Reading a Binder Interface on Adenylate Kinase

How does a small protein hold a surface that is greasy in one place and strongly charged in the next? The target is a bacterial adenylate kinase, an enzyme that moves phosphate groups between nucleotides. Its site has an oily strip (Val34, Ile38, Leu52, Leu57, Val58, Ile63), a glycine-rich loop with exposed backbone (Gly9 to Gly13), and several arginines (Arg35, Arg87, Arg125, Arg127, Arg138). A binder must cover the oil without leaving the charges and backbone groups unanswered. All structures and outcomes here are computed; nothing has been measured.

Target sequence: MIILLGAPGSGKGTQTDKLAKKLQINTVCMGDIVRNHITLGTILGTKMKSFLDRGDLVPDEIINEMFAENKPDLKKPFGAILDGFPRTIDQAKFLSSLYSDSNINIQVISLEVNDDILIQRLLDRNRSDDSIDIIKNRLITYKREIDPLLTYYQENLSIINGDSSVDDVFNRIYSALKNNT

The starting binder is a three-helix miniprotein of 67 residues, and it is the first current lead.

Starting binder: QKKITEETFDQFFSIVDDDDIADEYRSEFIKALKKAAKEKGLDPDDITFSELWDYAEENGDFKFLSQ

The two are predicted to dock like this:
């Protein structure tokens, strides 16, 4: 199983798509799962909306259950690519418990991009001058939230420099995955 | 409770991990909020996440609901 991590603007989505095609495996995209639950009006989607409507934090239990309904099988090499899950320690522990009866091989790839490059990429997409402080705060928040997760996965973690071209970054990720098989 | 604010926006997009896409759509999300509030005769601070989501689905104008 491959977990792909990256800050806003890191190119994580592009690399996820390239890896899925190269390895011929599925991606589990948490964003798509959440949007589908809300759109379809499922019990979980309705619960999530009720928290958001009150301005409350959505409990990890809701996110974990949405993931479990879309649990990938591990029959293919690498199993699947996870995008957007886990993002918290509680979610990471849930993932481990969900596969406790299996010999799961988890590889974690963290795309590391220089902050100045991330800020410029996000400014170029947003086109709003008012966005720079929001962007900086989101990067600070990401780093704070992800640091415990990186420590949790440290034995299976590959940190990949993402400052290069899409193809160079892809080749670094693919080499790391092959070396740790 | 009426909680469609920047905090609600940030919370939702943090959950769905759409940060690369979310910043592209942030200005459209805020514009959609203001447009929906005016059309419903509501103060923008009074619109819920569910009301904005339903408006966006019905109108098809908001890419932040799809990738």
């Amino acid at each position: 199983m491959i977990i792909l991590l990256g800050a806003p603007g890191s190119g994580k989505g592009t690399q996820t798509d390239k890896l899925a095609k190269k390895l011929q495996i599925n991606t589990v995209c948490m964003g798509d799962i959440v949007r589908n639950h809300i759109t379809l009006g499922t019990i979980l989607g309705t619960k999530m909306k009720s928290f958001l409507d009150r301005g409350d934090l959505v409990p990890d239990e809701i996110i974990n259950e949405m993931f479990a309904e879309n649990k990938p099988d591990l029959k293919k090499p690498f199993g699947a690519i996870l995008d957007g899950f886990p993002r918290t320690i509680d979610q990471a522990k849930f993932l481990s418990s969900l596969y406790s009866d299996s010999n799961i091989n988890i590889q974690v790839i963290s795309l590391e991009v220089n902050d100045d490059i991330l800020i410029q990429r996000l400014l170029d997409r947003n086109r709003s001058d008012d966005s720079i402080d929001i962007i900086k705060n989101r990067l600070i928040t990401y780093k704070r939230e992800i640091d415990p997760l990186l420590t949790y996965y440290q034995e299976n973690l590959s940190i990949i420099n993402g400052d290069s071209s899409v193809d160079d970054v892809f080749n670094r990720i693919y080499s790391a995955l092959k070396n740790n098989t | 409770q009426k909680k469609i604010t920047e905090e609600t926006f940030d919370q939702f997009f943090s959950i769905v991990d759409d940060d690369d896409i979310a910043d592209e759509y942030r200005s459209e999300f805020i514009k959609a909020l203001k447009k929906a509030a005016k059309e419903k005769g509501l103060d923008p601070d009074d619109i819920t996440f569910s009301e904005l989501w339903d408006y966006a689905e019905e109108n098809g104008d908001f890419k932040f609901l799809s990738q």

1. Step one is Val16→Ile, on the binder's first helix. What might one extra carbon do on a greasy face? Prediction: the new design is predicted to bind more tightly, and it becomes the current lead. Val16 packs against the target's Gly31 and Val34. Ile16 keeps both contacts, and its backbone gains a hydrogen bond to Arg35. Probably the slightly larger side chain suits this oily patch.

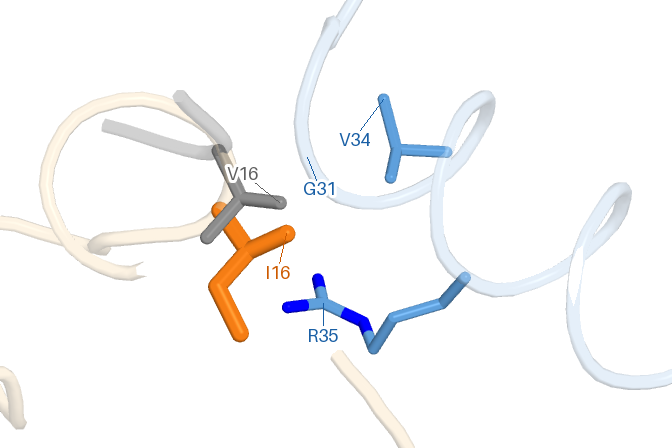
Val16→Ile beside the target's Gly31, Val34 and Arg35, with the old side chain gray, the new one orange and the target's residues blue. Throughout, dashed lines are the polar contacts of just the one model drawn; the description keeps to bonds found in a majority of the models.

2. Now take Thr8→Ala/Ile21→Asn, the first on helix 1 and the second in the loop after it. Does trimming one side chain and making another polar help? Prediction: this pair is predicted to bind more tightly than the current lead and replaces it. Thr8 packs on the target's Gly55, Asp56 and Leu57, while Ala8 keeps only Gly55. Nearby, the binder's Thr5 gains packing on Gly55 and a side-chain hydrogen bond to its backbone. Asn21 comes loosely near Arg125, where Ile21 had no steady partner. A polar group plausibly suits that charged neighbor better, but the two replacements are not separated.

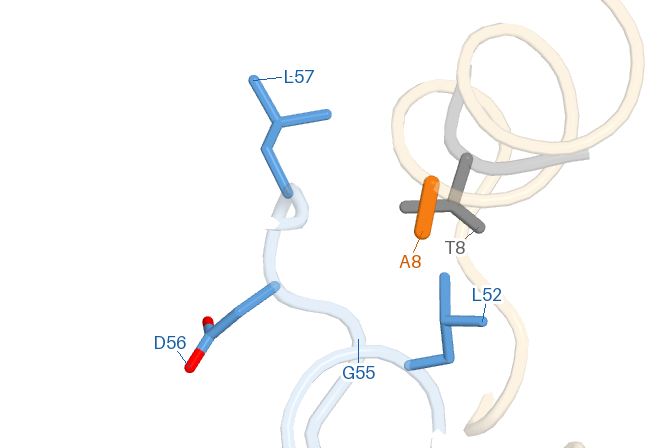
Thr8→Ala near the target's Leu52, Gly55, Asp56 and Leu57.

3. Consider Lys3→Leu/Glu24→Lys, which removes a positive charge from the binder's first loop and places one on helix 2. Is that a fair trade? Prediction: the design is predicted to bind far more weakly, so the current lead stays. Residue 3 only grazes the target's Asp53 and its neighbors, before and after. Lys24 merely approaches Asn126. The clearer loss is at the binder's Asp19, which no longer packs on Gly9 or hydrogen-bonds to its backbone. Losing Lys3's charge near Asp53 may contribute, though the pair hides each share.

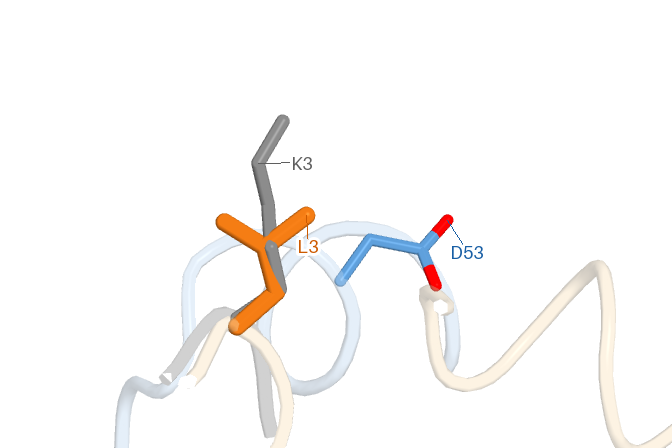
Lys3→Leu near the target's Asp53.

4. What if the loop acid goes, in Asp20→Gly/Lys40→Leu? Residue 20 lies between helices 1 and 2, and residue 40 is on helix 2. Prediction: the result is predicted to bind more weakly, and the current lead is kept. Asp20 forms a salt bridge and a backbone hydrogen bond with the target's Arg125; Gly20 has only loose contacts there. Residue 40 has no steady target contact in either form. Glycine has no charge to offer an arginine, a likely part of the cost. Asp19 also loses its hold on Gly9.

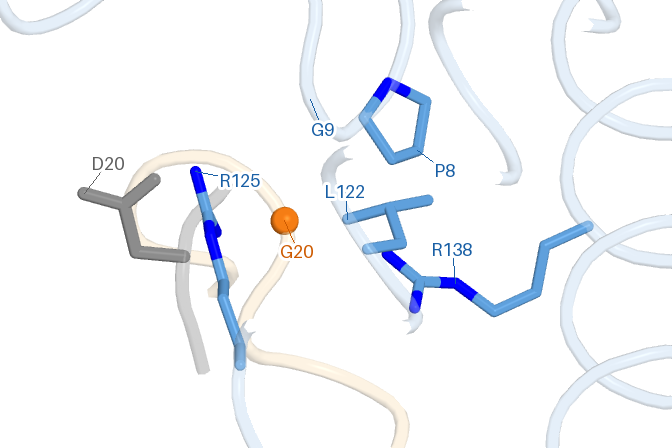
Asp20→Gly near the target's Pro8, Gly9, Leu122, Arg125 and Arg138, with the old binder laid onto the new pose.

5. Phe12→Tyr adds a single hydroxyl on helix 1. Can an oily site accept it? Prediction: the tyrosine version is predicted to bind more weakly, and it is not carried forward. Phe12 packs on the target's Ile38 and Leu52, whereas Tyr12 packs on Val34 and Ile38. The binder's Thr5 also loses its packing and hydrogen bond at Gly55. The polar hydroxyl is probably a poor match for these greasy neighbors.

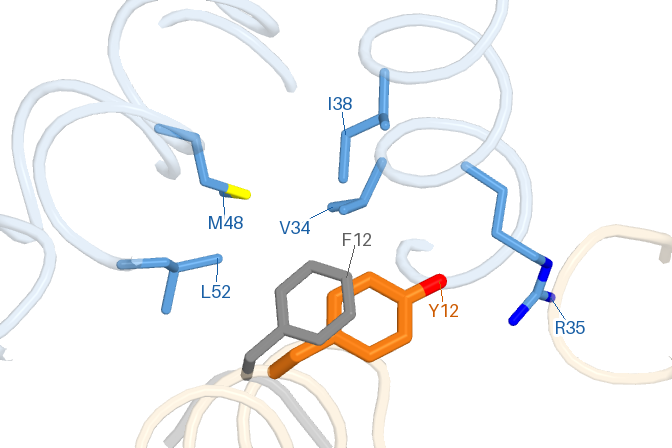
Phe12→Tyr among the target's Val34, Arg35, Ile38, Met48 and Leu52.

6. Asp20→Gly returns with a different partner: Asp20→Gly/Glu24→Lys. What happens when two acids leave the binder near an arginine-rich surface? Prediction: this combination is predicted to bind more weakly than the current lead, which remains. The salt bridge and backbone hydrogen bond from residue 20 to the target's Arg125 are gone, and Lys24 only nears Asn126. New contacts, including Ser14 with Arg87, do not rescue the design. Lost negative charge is a reasonable explanation, shared between the replacements.

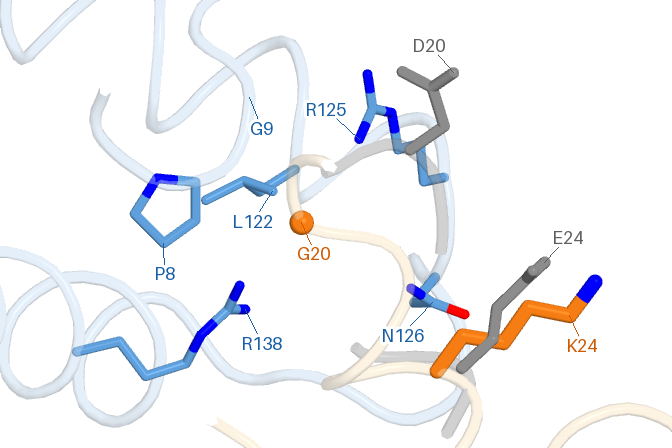
Asp20→Gly/Glu24→Lys near the target's Pro8, Gly9, Leu122, Arg125, Asn126 and Arg138, with the old binder laid onto the new pose.

7. Can replacements matter where the binder hardly meets its target? Try Leu52→Ala/Leu65→Ile, on helix 3 and in the tail. Prediction: the design is predicted to bind more tightly and becomes the current lead. Residue 52 has no steady target contact before or after. Residue 65 stays loosely near Arg35, and as isoleucine also nears Thr39. Asp20 even loses its backbone hydrogen bond to Arg125. These contacts do not explain the gain.

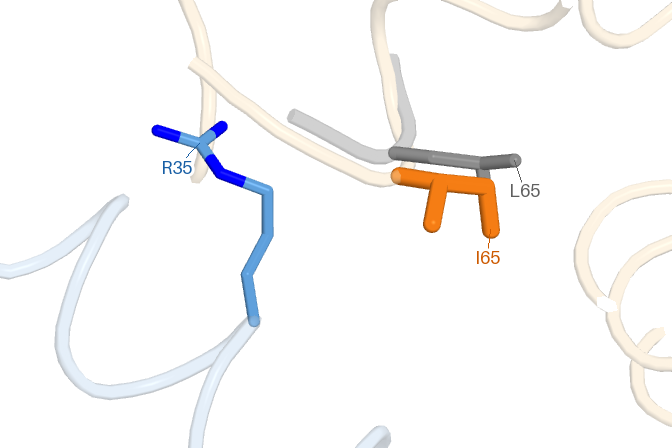
Leu65→Ile near the target's Arg35.

8. Glu24→Lys/Gln67→Asn reverses a charge on helix 2 and shortens the binder's last side chain. Which matters more? Prediction: no clear difference appears; it is predicted to bind about as tightly, and the current lead stays. Glu24's salt bridge with the target's Arg127 disappears. Asn67, however, hydrogen-bonds to Asp32 and packs on Arg35, which Gln67 only grazed. Gains at one end may offset losses at the other.

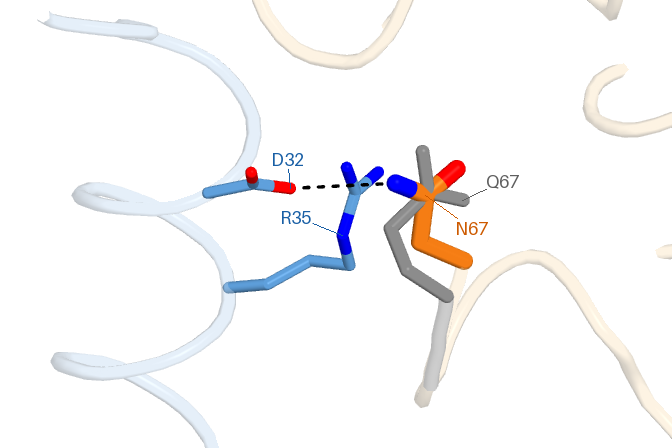
Gln67→Asn near the target's Asp32 and Arg35.

9. Asp17→Pro/Ser50→Phe puts a rigid residue in the loop and an aromatic one on helix 3. Is bulk a substitute for hydrogen bonds? Prediction: it is predicted to bind about equally well, so nothing is carried forward. Asp17 barely meets the target's Arg138; Pro17 packs on Met30, Gly31, Gly84 and Arg87. Ser50 gives up its hydrogen bonds to Asp53, while Phe50 packs on Lys49, Leu52 and Asp53. The binder also sits differently, so the balance cannot be assigned to either replacement.

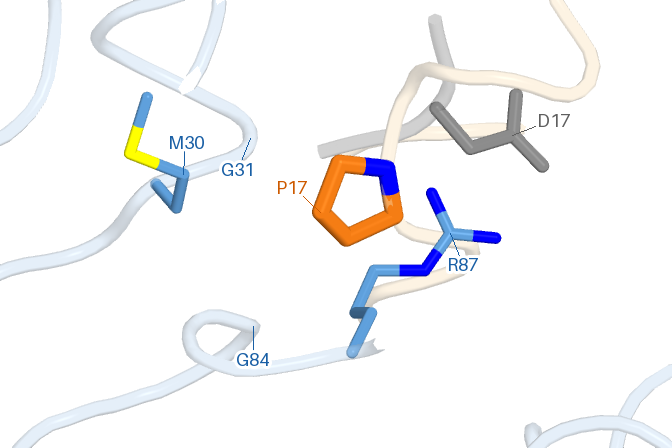
Asp17→Pro near the target's Met30, Gly31, Gly84 and Arg87, with the old binder laid onto the new pose.

10. Does keeping the charge keep the contact? Arg26→Lys/Asp54→Glu, on helices 2 and 3, asks exactly that. Prediction: the answer is predicted to bind more weakly, and the current lead holds. Arg26 packs on the target's Arg138 despite their like charges; Lys26 has no steady contact. Asp54 has a salt bridge with Lys49 that Glu54 lacks. Side-chain size and shape probably matter as well as charge. Asp19 again lets go of Gly9.

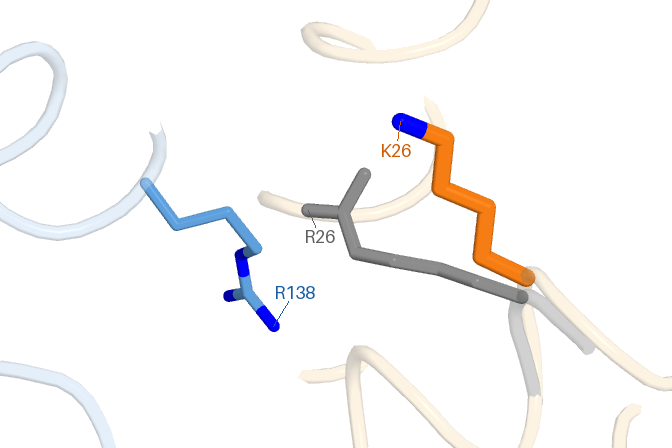
Arg26→Lys near the target's Arg138.

11. Leu33→Gly empties a position on helix 2 that faces no target residue. Should the interface notice? Prediction: this version is predicted to bind more weakly and is set aside. Residue 33 has no steady target contact in either form, yet Ile16 loses its packing on the target's Gly31 and its backbone hydrogen bond to Arg35. Glycine is small and flexible, so the effect may pass through the binder's own structure.

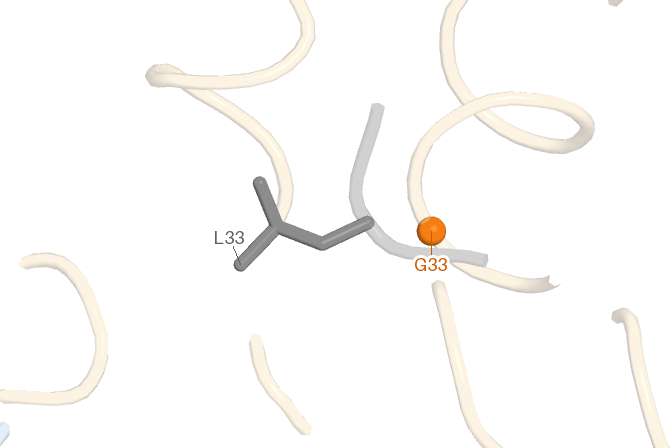
Leu33→Gly on the binder, with no target residue close enough to be drawn.

12. Lys3→Arg/Ser50→Asp keeps one charge and creates another. Will the new acid find a partner? Prediction: the design is predicted to bind more weakly, leaving the current lead in place. Arg3 keeps the backbone hydrogen bond with the target's Gly55. Asp50 does gain a salt bridge with Lys49, but Ser50's hydrogen bonds to Asp53 vanish. An acid near another acid is a likely drawback, though the pair leaves this unproven.

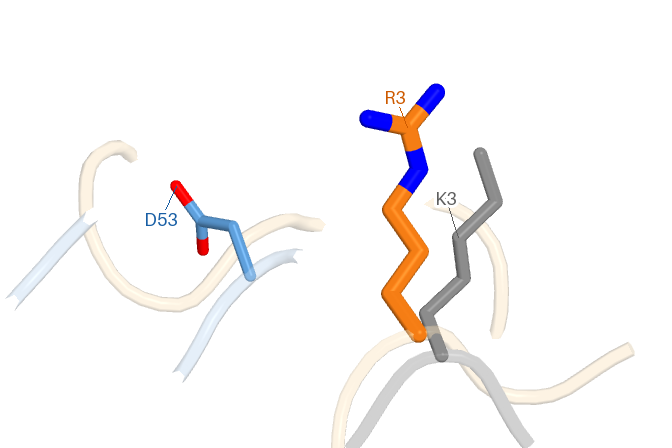
Lys3→Arg near the target's Asp53.

13. Asp20→Gly/Tyr25→Lys removes the loop acid once more and adds a positive charge on helix 2. What now? Prediction: it is predicted to bind far more weakly, and the current lead survives. Gly20 has a backbone hydrogen bond to the target's Arg125 but no salt bridge. Tyr25's loose contact with Arg35 is lost. Phe12, Ile15 and Ile16 also lose packing on Val34, Ile63 and Gly31, respectively. Lysine near arginine is unlikely to help, but the two effects are mixed.

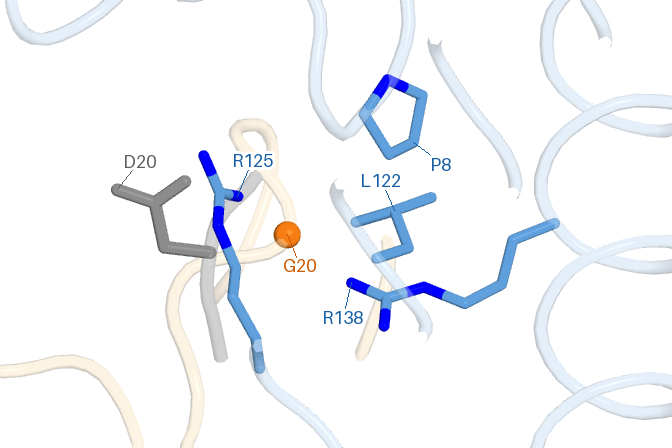
Asp20→Gly near the target's Pro8, Leu122, Arg125 and Arg138, with the old binder laid onto the new pose.

14. Ala22→Pro places a rigid ring on helix 2, close to the loop. Can extra packing pay for it? Prediction: the proline version is predicted to bind far more weakly and goes no further. Ala22 only grazes the target's Arg138, while Pro22 packs on Pro8 and Leu122. Yet Ile15 loses Ile63, and Asp19 exchanges its side-chain hydrogen bond to Gly9 for a backbone one. Proline's rigidity may disturb the nearby loop.

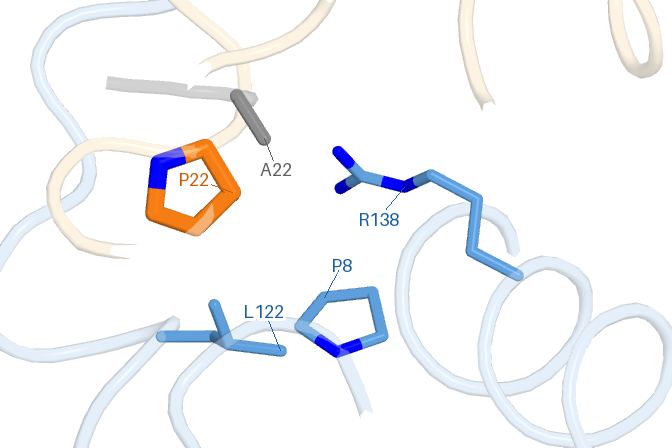
Ala22→Pro near the target's Pro8, Leu122 and Arg138.

15. How much does one greasy side chain carry? Ile15→Ala/Glu24→His shrinks it on helix 1 and removes an acid on helix 2. Prediction: the pair is predicted to bind far more weakly than the current lead, which stays. Ile15 packs on the target's Val34 and Ile63; Ala15 only nears Gly84 and Arg87. Glu24's salt bridge with Arg127 is also lost. Alanine is probably too small to cover the oil, but the damage has two possible sources.

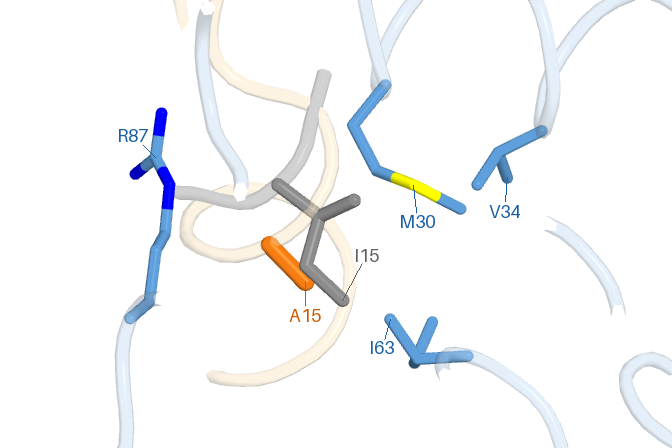
Ile15→Ala near the target's Met30, Val34, Ile63 and Arg87.

16. If small is a question, what about large? Ile15→Phe/Tyr25→Asp tests an aromatic ring at the same helix 1 position, with an acid on helix 2. Prediction: it is predicted to bind more weakly, so the current lead continues. Phe15 still packs on the target's Ile63 and gains a backbone hydrogen bond with Gly31, but loses Val34. Tyr25's loose contact with Arg35 goes too. The bulkier ring may fit less well, although Asp25 could share the blame.

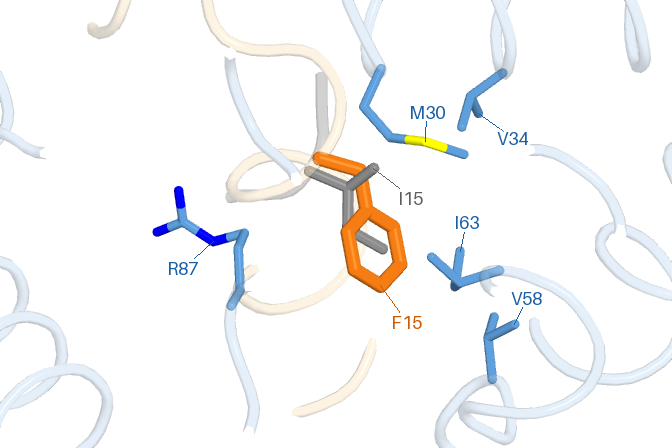
Ile15→Phe near the target's Met30, Val34, Val58, Ile63 and Arg87.

17. Gln11→Arg gives helix 1 a longer, charged side chain. Is reach worth having here? Prediction: the arginine design is predicted to bind more weakly and is not adopted. Gln11 packs on the target's Leu57 and Val58 and hydrogen-bonds to Val58's backbone; Arg11 keeps only Leu57. Asp19 also loses its hydrogen bonds to the backbone of Gly9 and Ser10. A full charge is probably less welcome beside these greasy residues.

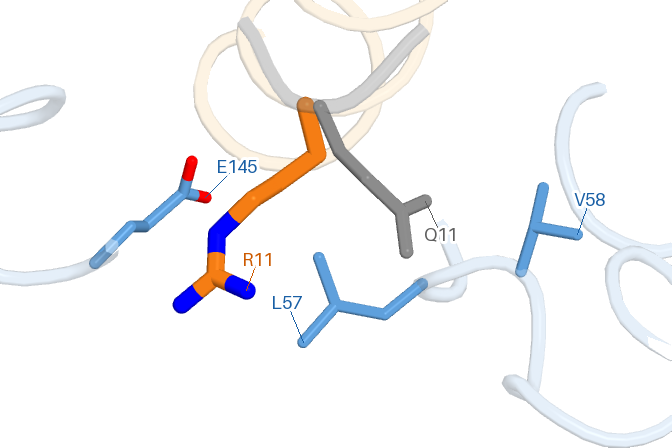
Gln11→Arg near the target's Leu57, Val58 and Glu145.

18. Then why not go fully greasy, with Gln11→Phe/Thr48→Arg? Residue 48 sits in the loop before helix 3. Prediction: this pair is predicted to bind far more weakly, and the current lead is unchanged. Phe11 packs on the target's Leu57 and Ile63 but loses Val58 and the hydrogen bond to its backbone. Arg48 still packs on Asp53, as Thr48 did. Phenylalanine's side chain cannot make that hydrogen bond, a plausible part of the loss. Asp19 again loses Gly9 and Ser10.

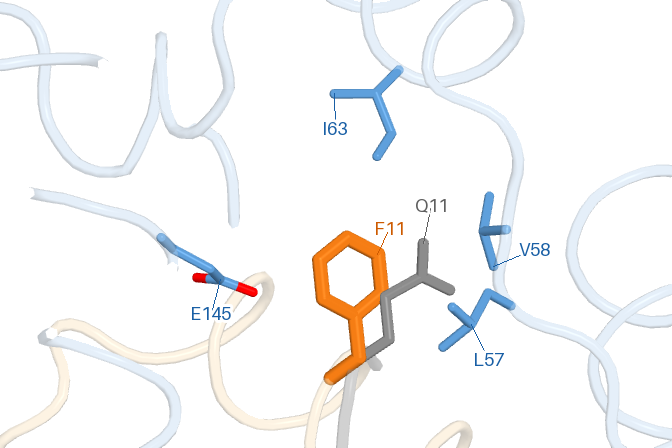
Gln11→Phe near the target's Leu57, Val58, Ile63 and Glu145.

The overall best is therefore the design from step seven, carrying Thr8→Ala, Val16→Ile, Ile21→Asn, Leu52→Ala and Leu65→Ile. It is predicted to bind far more tightly than the starting binder.

Final binder: QKKITEEAFDQFFSIIDDDDNADEYRSEFIKALKKAAKEKGLDPDDITFSEAWDYAEENGDFKFISQ

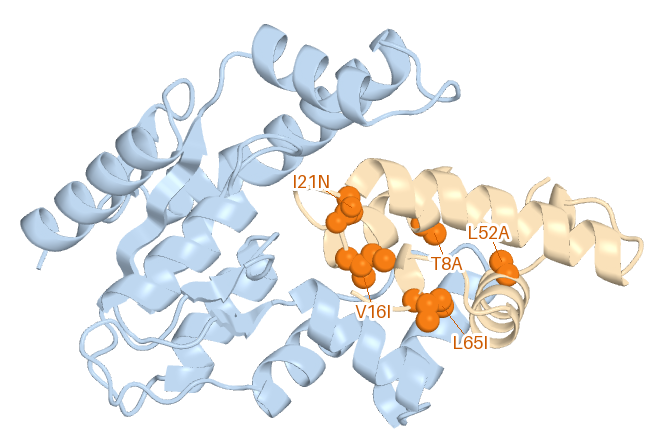
The whole final complex, with the target pale blue, the binder pale orange, and the side chains that differ from the start shown as orange spheres.

What does this target want from a binder? The predictions favor a greasy face on helix 1: Phe12 without a hydroxyl, isoleucine at 16, and probably isoleucine at 15, since alanine and phenylalanine there both come with weaker predicted binding, each beside a second replacement. At 11, glutamine pairs packing with a hydrogen bond to Val58's backbone; neither arginine nor phenylalanine preserves both.

The loop wants acids. Asp19 reaches the backbone of the target's glycine-rich loop, and every step in which it loses its side-chain hydrogen bond to Gly9 is predicted to bind more weakly. Asp20 answers Arg125, and glycine there fares worse with three different partners. Glu24 can pair with Arg127, but its importance is less certain, because lysine there once comes out even.

On helix 3, Ser50 and Asp54 offer small polar and acidic groups to Asp53 and Lys49, though the evidence comes from paired replacements. The predictions advise against proline at 22 and glycine at 33: a residue that hardly meets the target can still matter, perhaps by holding the binder in shape.